Student: How does a binder grip a site made largely of aromatic and aliphatic side chains, with charges around its rim? The target is a metal-binding protein from Cyanobacteriota, and the binder is an 87-residue minibinder.

Target sequence: MPKSILFICRSCHGSEQRPPEQPADGEALCDRIQTLHQTWSRQSELEVRGVDCLWTCDHPCSIALAADHKPTYALAKISVTDSNHGEIAEAVLQLSERYLDSKSGTFPWKQFPKVLQTEFVACVPPLNTSD

Starting binder: GKSSLEKLYEALQSAAFILISLNSYISLPSRARILVRNPDDPDEILEFEFDFSEIFSSKPSPRKRKKRAREFAPDIREEAEKALEER

In silico complex, binder last:
Amino acid sequence: MPKSILFICRSCHGSEQRPPEQPADGEALCDRIQTLHQTWSRQSELEVRGVDCLWTCDHPCSIALAADHKPTYALAKISVTDSNHGEIAEAVLQLSERYLDSKSGTFPWKQFPKVLQTEFVACVPPLNTSD
Amino acid sequence: GKSSLEKLYEALQSAAFILISLNSYISLPSRARILVRNPDDPDEILEFEFDFSEIFSSKPSPRKRKKRAREFAPDIREEAEKALEER
């Protein structure tokens, strides 16, 4: 059964001065998304997977959406703060819902939630596996 | 601010690095098309194609993959520059 996966970089941090006990911005975002996902009506259709790093430390924070036979979306430069990580978490699930609802896995970038309309959005068409 | 070339290069580099990191978790095309918005015209989508087969097929450690991705960066910048010169 194909399953869509939302990857969230947990190590992303936009602040140069982070208290040692404070989680990274990406970790806070990931935890918030996972909490919202627990009661989300589409929970069984989406895996939320926190990963150590997506290698975009110069452009924090980053996520990716992928599924078999759908394009992979890669987003970077999502400016996560203590005051907005809840808003961003909700926006990421809204984006994920549109990705789930799209049969092709594509939709216009102007339809992304405004907070996620960064300059660092890329779409990678799906793998052609067996011709 | 940043030039159009710098914006496009950074977006492509970020996308490429995310894809290379994701190859540890999911199957991605080794010769991949990357679609990125034109920084000067958000209604235009630019298409690039890169060959990641050497990086993907060798299954190197995460450190070696990151090193190879950095060596790939000049090719990314060259393609971004070509795309903007057509405008």
């Amino acid at each position: 059964m194909p399953k869509s996966i939302l990857f969230i970089c947990r190590s992303c941090h936009g602040s140069e001065q982070r208290p040692p006990e404070q989680p990274a911005d990406g970790e806070a975002l990931c935890d918030r998304i996972q909490t919202l996902h627990q009661t989300w009506s589409r929970q069984s259709e989406l895996e939320v997977r926190g990963v150590d790093c997506l290698w975009t430390c110069d452009h924090p924070c980053s996520i990716a959406l992928a599924a078999d036979h759908k394009p992979t979306y890669a987003l970077a430069k999502i400016s996560v703060t203590d005051s907005n990580h809840g808003e961003i978490a909700e926006a990421v699930l809204q984006l994920s819902e549109r990705y789930l609802d799209s049969k092709s896995g594509t939709f216009p970038w102007k339809q992304f939630p405004k907070v996620l309309q960064t300059e660092f959005v890329a779409c990678v068409p799906p793998l052609n596996t067996s011709d | 601010g940043k030039s159009s070339l710098e914006k496009l290069y950074e977006a492509l580099q970020s996308a490429a690095f995310i894809l290379i990191s994701l190859n540890s978790y999911i199957s991605l095309p080794s010769r991949a098309r990357i679609l990125v918005r034109n920084p000067d015209d958000p209604d235009e989508i630019l298409e690039f194609e890169f060959d990641f087969s050497e990086i993907f097929s060798s299954k190197p450690s995460p450190r070696k993959r990151k090193k190879r991705a950095r060596e790939f960066a000049p090719d990314i910048r060259e393609e971004a520059e070509k795309a903007l010169e057509e405008r």

Tutor: It has to cover the nonpolar surface without stranding polar groups away from water. Here the binder's first helix lies across the target's Phe7, Leu54, Trp55 and Phe120, while a binder strand pairs with the target's backbone at Cys123. All structures and outcomes are computed, not measured. Each step mutates the template, the best binder so far.

Student: Is Ile18Ala, in the first helix, predicted to bind more or less avidly than the template?

Tutor: About equally, so the template stays. Ile18 rests against the target's Leu54, Thr56 and Ala74, which alanine hardly reaches. The binder's Ser21 gains a hydrogen bond to the target's Cys53 backbone, and its Leu22 meets the target's Ala64, perhaps compensating.

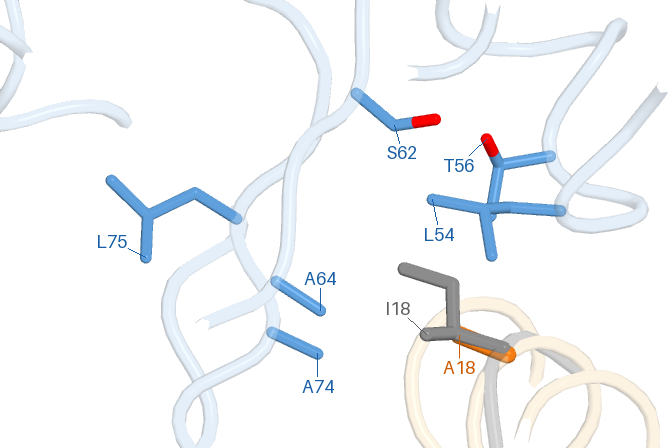
Ile18Ala near the target's Leu54, Thr56 and Ala74, with the old side chain gray, the new one orange and target residues blue. Dashes in these pictures mark polar contacts in a single prediction; the text counts only contacts that most of the models share.

Student: How would you tag Leu28Asn with Arg37Lys: better, worse or tie?

Tutor: A predicted tie. Loop residue Leu28 only grazes the target's Thr72 and Leu127, so asparagine gives up little by losing touch. On the first strand, lysine lies against the target's Trp109 as arginine does, both having long aliphatic stems.

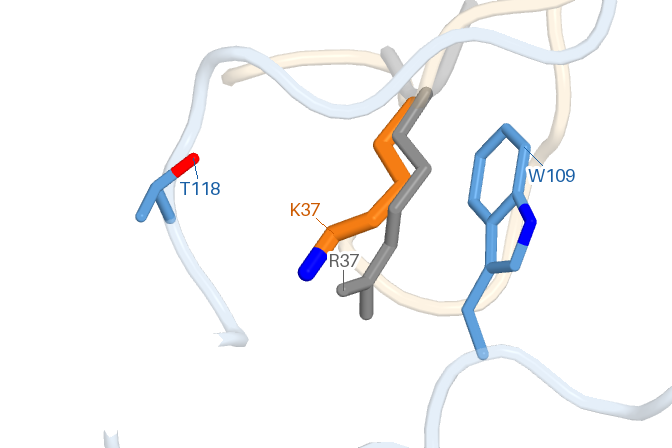
Arg37Lys with the target's Trp109 and Thr118.

Student: Would Leu19Ala with Arg33Lys make the binder better?

Tutor: Probably not; it looks unchanged. Shortening Leu19 in the first helix nearly removes its contact with the target's Val124, while Lys33 on the strand keeps arginine's contact with the target's Pro125. Neither original side chain seems essential.

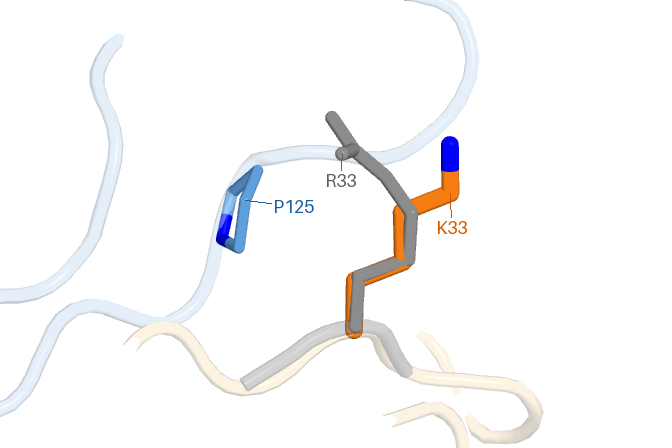
Arg33Lys beside the target's Pro125.

Student: What does Glu10Arg with Leu22Arg do to binding?

Tutor: Predicted binding becomes far weaker, with no reliable placement of the binder. In the template's first helix, Glu10 touches the target's His59 and Phe120, and Leu22 sits against its Phe7 and Leu54. A charge in that greasy patch is a plausible cause, though the charge reversal at position 10 could contribute.

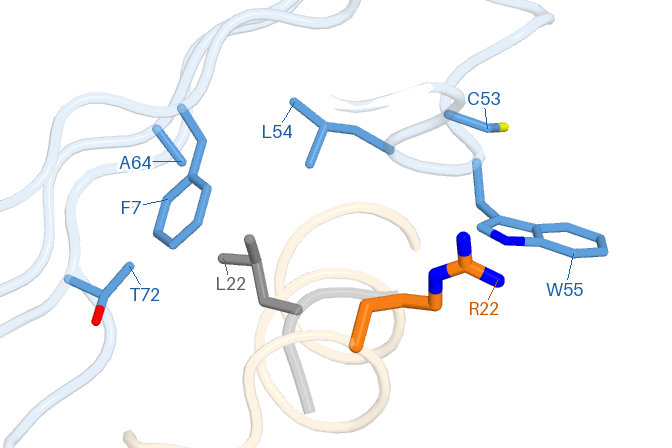
Leu22Arg among the target's Phe7, Leu54 and Trp55.

Student: Is Ala11Phe with Ile34Trp an improvement or a regression?

Tutor: A predicted regression. Phe11 extends alanine's contact with the target's Phe120 to Glu119 and Val121. Trp34, like isoleucine, only skims the target's strand, and its binder neighbor Leu35 stops packing against the target's Cys123. The bulk may disturb the paired strands, but either mutation could be responsible.

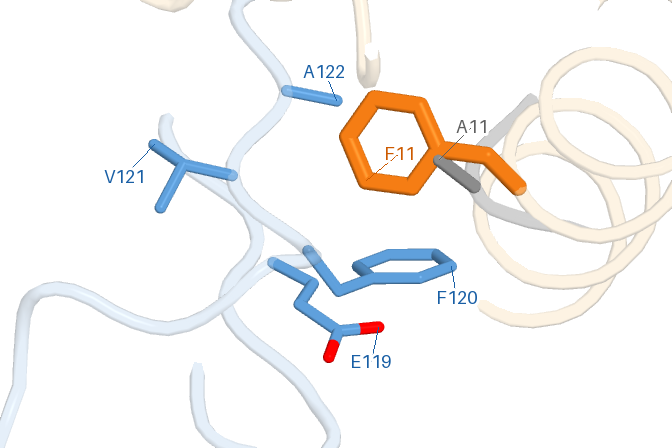
Ala11Phe beside the target's Glu119, Phe120 and Val121.

Student: Should Ala15Asn with Leu19Glu bind less or more avidly?

Tutor: Far less avidly in the prediction, which finds no trustworthy complex. In the template, Ala15 brushes the target's Ala122 and Leu19 covers its Val124. Alanine is tolerated at 19, so I suspect the cost lies in pushing polar groups against nonpolar surface, at either position or both.

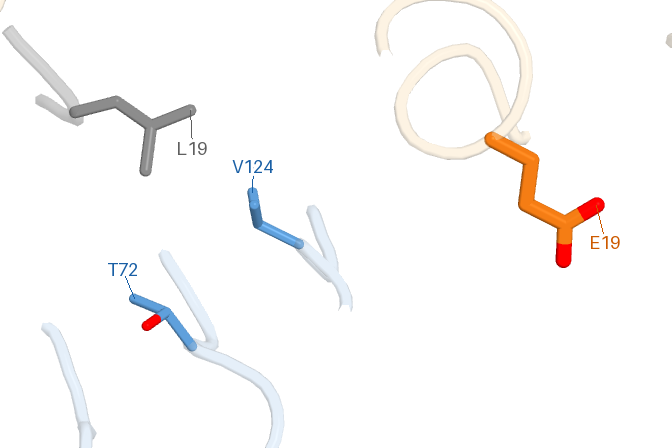
Leu19Glu, laid onto the earlier design's pose, near the target's Thr72 and Val124.

Student: Better, worse or tie for Glu10Val with Ser14His?

Tutor: A computed tie. Valine keeps glutamate's contacts with the target's His59 and Phe120. One helical turn along, histidine settles against the target's Thr56, His59 and Ala76, which serine scarcely reaches. The extra contact brings no evident gain.

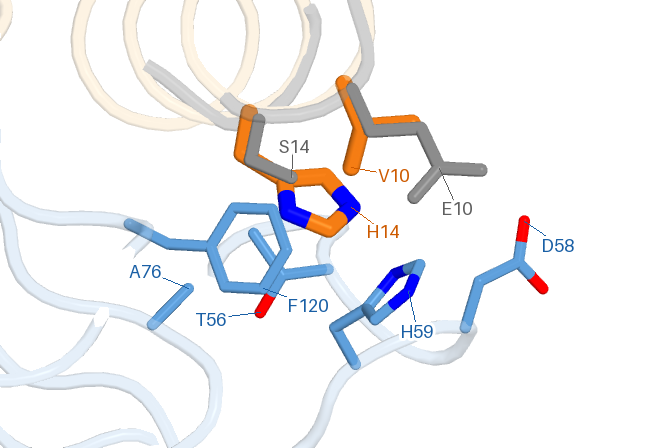
Ser14His and Glu10Val with the target's Thr56, His59, Ala76 and Phe120.

Student: Would Leu28Phe with Arg33Met help?

Tutor: Probably not; the prediction hardly moves. Phenylalanine firms up the loop's faint contact with the target's Thr72, and methionine takes over arginine's place on the target's Pro125. That proline apparently accepts a long side chain, charged or not.

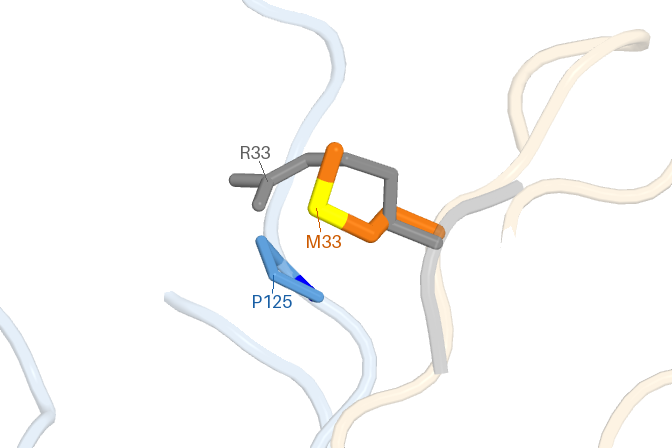
Arg33Met against the target's Pro125.

Student: What follows from Leu22Gln with Asp43Asn?

Tutor: Binding is predicted to weaken greatly, and no dependable pose emerges. Glutamine puts an amide where leucine meets the target's Phe7 and Leu54, while asparagine removes the charge that pairs loop residue Asp43 with the target's Lys110. Both polar replacements of Leu22 accompany a collapse, which points to that position without isolating it.

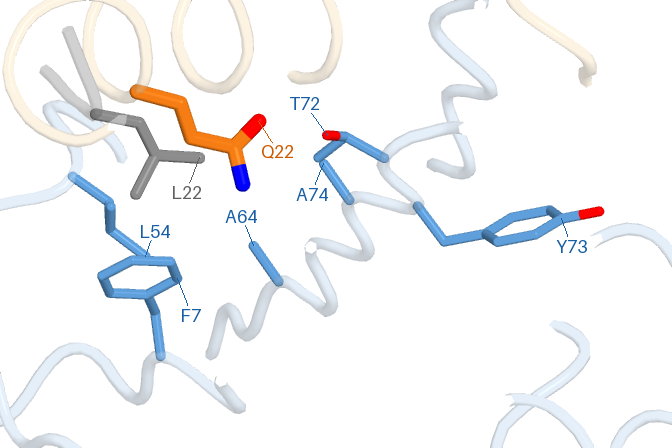
Leu22Gln near the target's Phe7, Leu54 and Ala64.

Student: Is Glu10Asp with Phe17Trp a gain or a setback?

Tutor: Neither; it is modelled on par. The shorter acid still touches the target's His59 and Phe120. In the same helix, tryptophan meets the target's Trp55 as phenylalanine does, and the larger ring seems to add nothing.

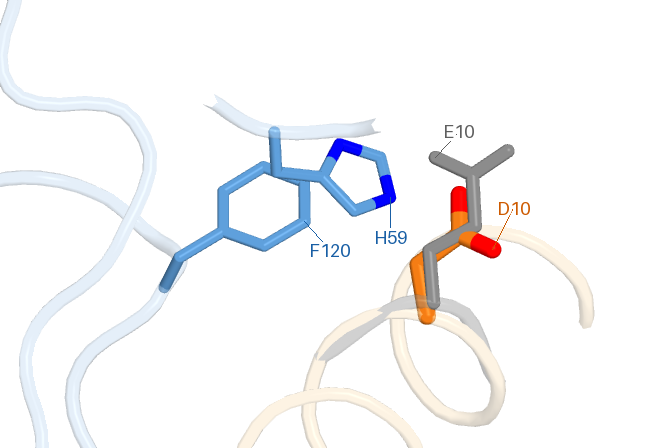
Glu10Asp with the target's His59 and Phe120.

Student: How avidly should Ala11Phe with Pro62Phe bind?

Tutor: About as avidly as the template, by prediction. Phe11 lies on the target's Glu119 and Phe120. In the second helix, Phe62 trades proline's glancing contact with the target's Trp55 for packing on its Cys53. This makes Ile34Trp the likelier culprit earlier, unless Phe62 hides a cost of Phe11.

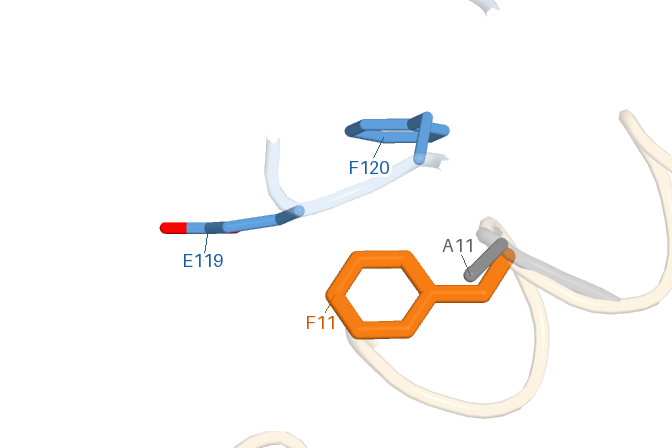
Ala11Phe next to the target's Glu119 and Phe120.

Student: Which tag goes on Ser14Val with Glu85Arg?

Tutor: Better, as predicted, and this becomes the template. Valine turns serine's faint contacts with the target's His59 and Phe120 into real packing, plausibly because a compact nonpolar group suits those rings, although the binder's Ile18 loses the target's Leu54. Position 85, in the second helix, has no lasting target contact either way, but we cannot exclude its contribution.

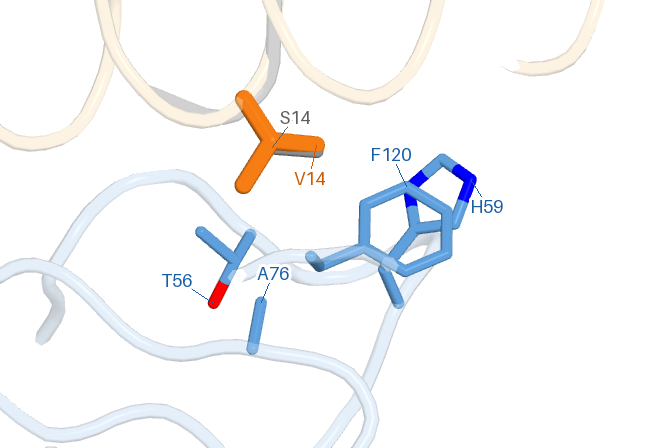
Ser14Val among the target's Thr56, His59, Ala76 and Phe120.

Student: Would Gln13Arg make the binder better?

Tutor: Probably, yes, and it is carried forward. Gln13 in the first helix has no stable target partner, whereas arginine forms a salt bridge with the target's Asp58. As the only mutation, it earns the predicted gain, most likely by matching a charge at the rim.

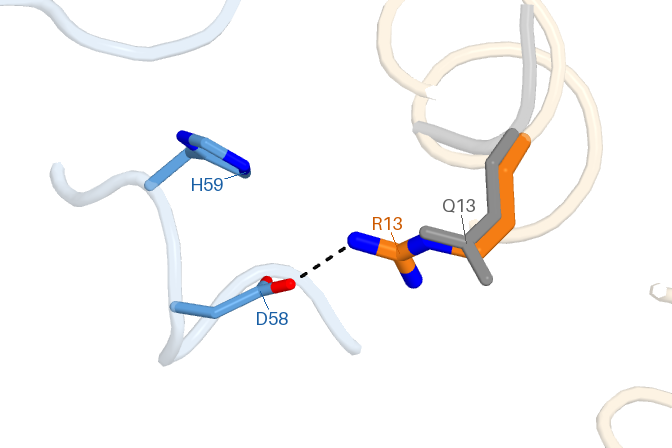
Gln13Arg with the target's Asp58 and His59.

Student: What consequence does Glu10Gln with Ala69Arg have?

Tutor: Computed binding becomes much weaker. Glutamine keeps glutamate's contact with the target's Phe120. In the second helix, Ala69 lightly touches the target's Trp55; arginine does not, and the binder's Lys66 loses that ring too. Since position 10 accepts valine and aspartate in other pairs, I suspect Arg69 more.

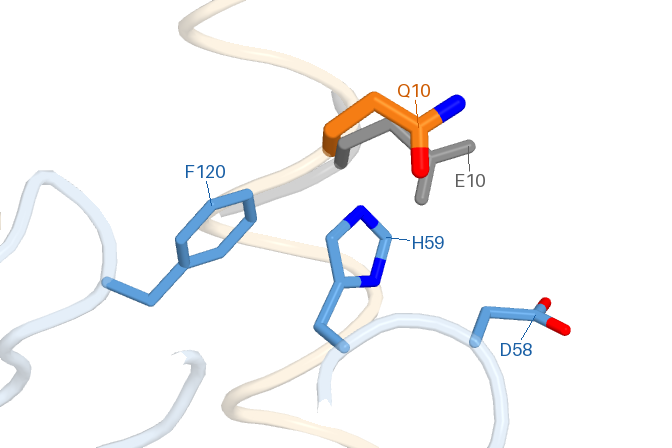
Glu10Gln near the target's Asp58, His59 and Phe120.

Student: Is Ala69Val alone an improvement or a regression?

Tutor: A predicted regression, so alanine stays. Valine also loses the light touch on the target's Trp55, which seems too small to explain the result. Perhaps larger side chains fit poorly here, and branched valine also favors helices less than alanine does.

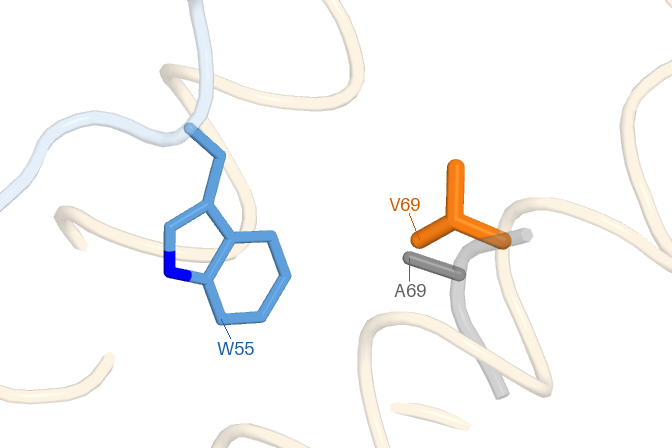
Ala69Val near the target's Trp55.

Student: Does Ala11Gln with Pro62Glu bind less or more avidly?

Tutor: More avidly in the model, and both enter the template. Alanine by now hardly reaches the target's Glu119 and Phe120, while glutamine's amide hydrogen-bonds to the Glu119 backbone. Glu62 grazes the target's Trp55 just as proline does. The new bond is an attractive explanation, but replacing a helix proline could also matter.

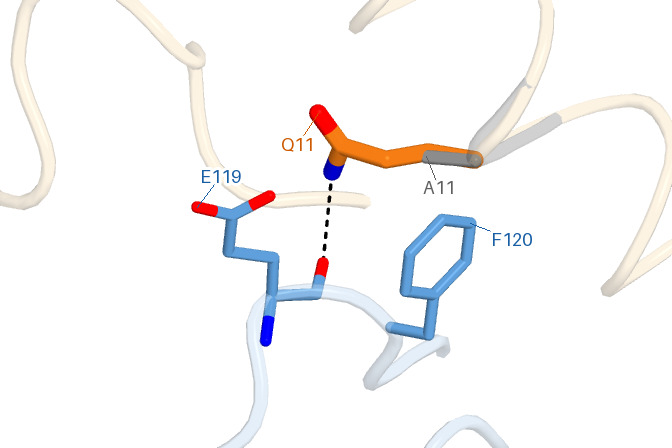
Ala11Gln beside the target's Glu119 and Phe120.

Student: Better, worse or tie for Phe17Asn with Ile26Arg?

Tutor: A predicted tie, so neither is kept. Asn17 stays against the target's Trp55 and adds a hydrogen bond to its backbone. In the loop, Arg26 preserves isoleucine's contact with the target's Phe7, reaches its Ala66 and forms a salt bridge with its Asp68. These polar gains may only offset the cost of dropping two hydrophobic side chains.

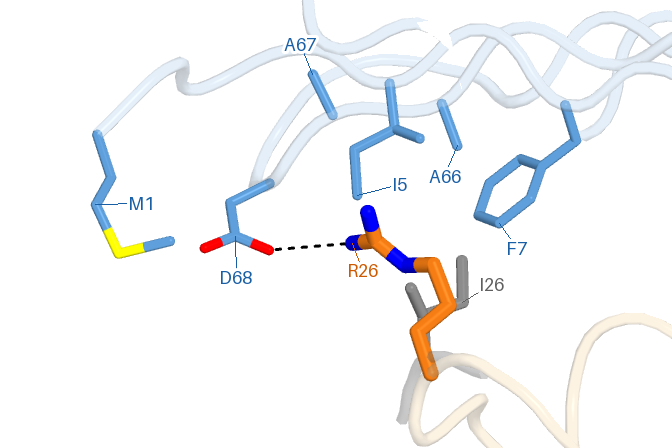
Ile26Arg with the target's Phe7, Ala66 and Asp68.

Student: Would Leu35Ser with Arg37Lys improve things?

Tutor: Probably not; it looks worse. Serine keeps the backbone hydrogen bond to the target's Cys123 but loses leucine's packing on that residue and on Pro125. Lys37 still meets the target's Trp109 and appears in an earlier tie, so the lost leucine is the likelier cause.

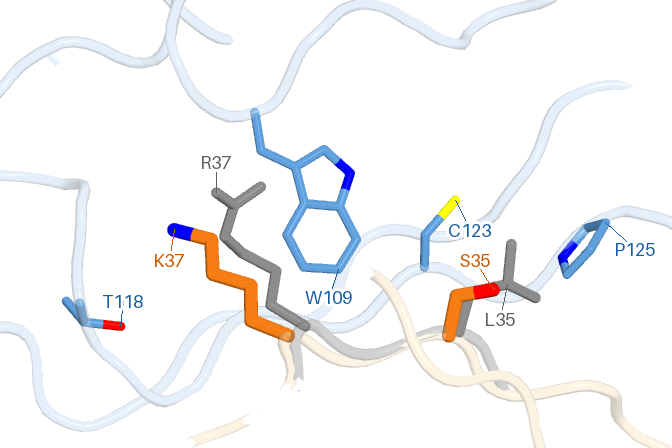
Leu35Ser and Arg37Lys with the target's Trp109, Cys123 and Pro125.

Student: Which design comes out best overall?

Tutor: The one carrying Ala11Gln, Gln13Arg, Ser14Val, Pro62Glu and Glu85Arg. It is predicted to bind far better than the starting binder, with a confidently modelled interface.

Final binder: GKSSLEKLYEQLRVAAFILISLNSYISLPSRARILVRNPDDPDEILEFEFDFSEIFSSKPSERKRKKRAREFAPDIREEAEKALRER

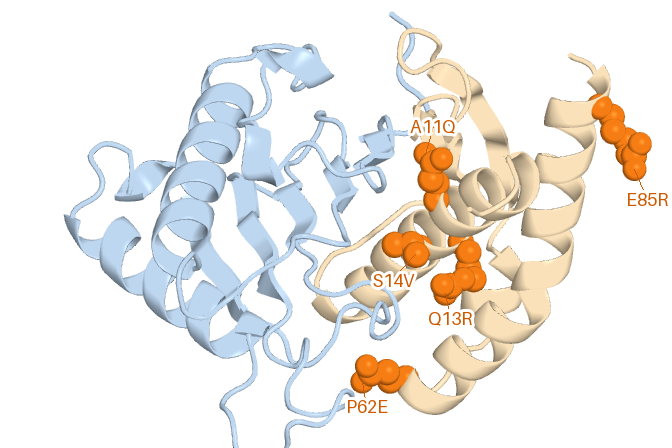
The final complex, with the target pale blue, the binder pale orange and side chains that differ from the start as orange spheres.

Student: So what does this target want from a binder?

Tutor: The predictions favor a nonpolar center with well-matched polar edges. That means leucine at binder position 22 against the target's Phe7 and Leu54, and at 35 over its Cys123 and Pro125, alongside the backbone pairing. Near the target's Phe120, they favor a compact hydrophobe at 14, arginine at 13 for the target's Asp58, and glutamine at 11 for its Glu119 backbone. Of those three, only the arginine is tested alone.

Binder positions 17, 20, 21, 65 and 66 surround the target's Trp55, with 69 best left as alanine. Positions 18, 28, 33 and 37 look more forgiving. The predictions argue against polar groups at 22, the polar pair at 15 and 19, serine at 35 and probably bulk at 34. Added contacts alone often leave predicted binding unchanged.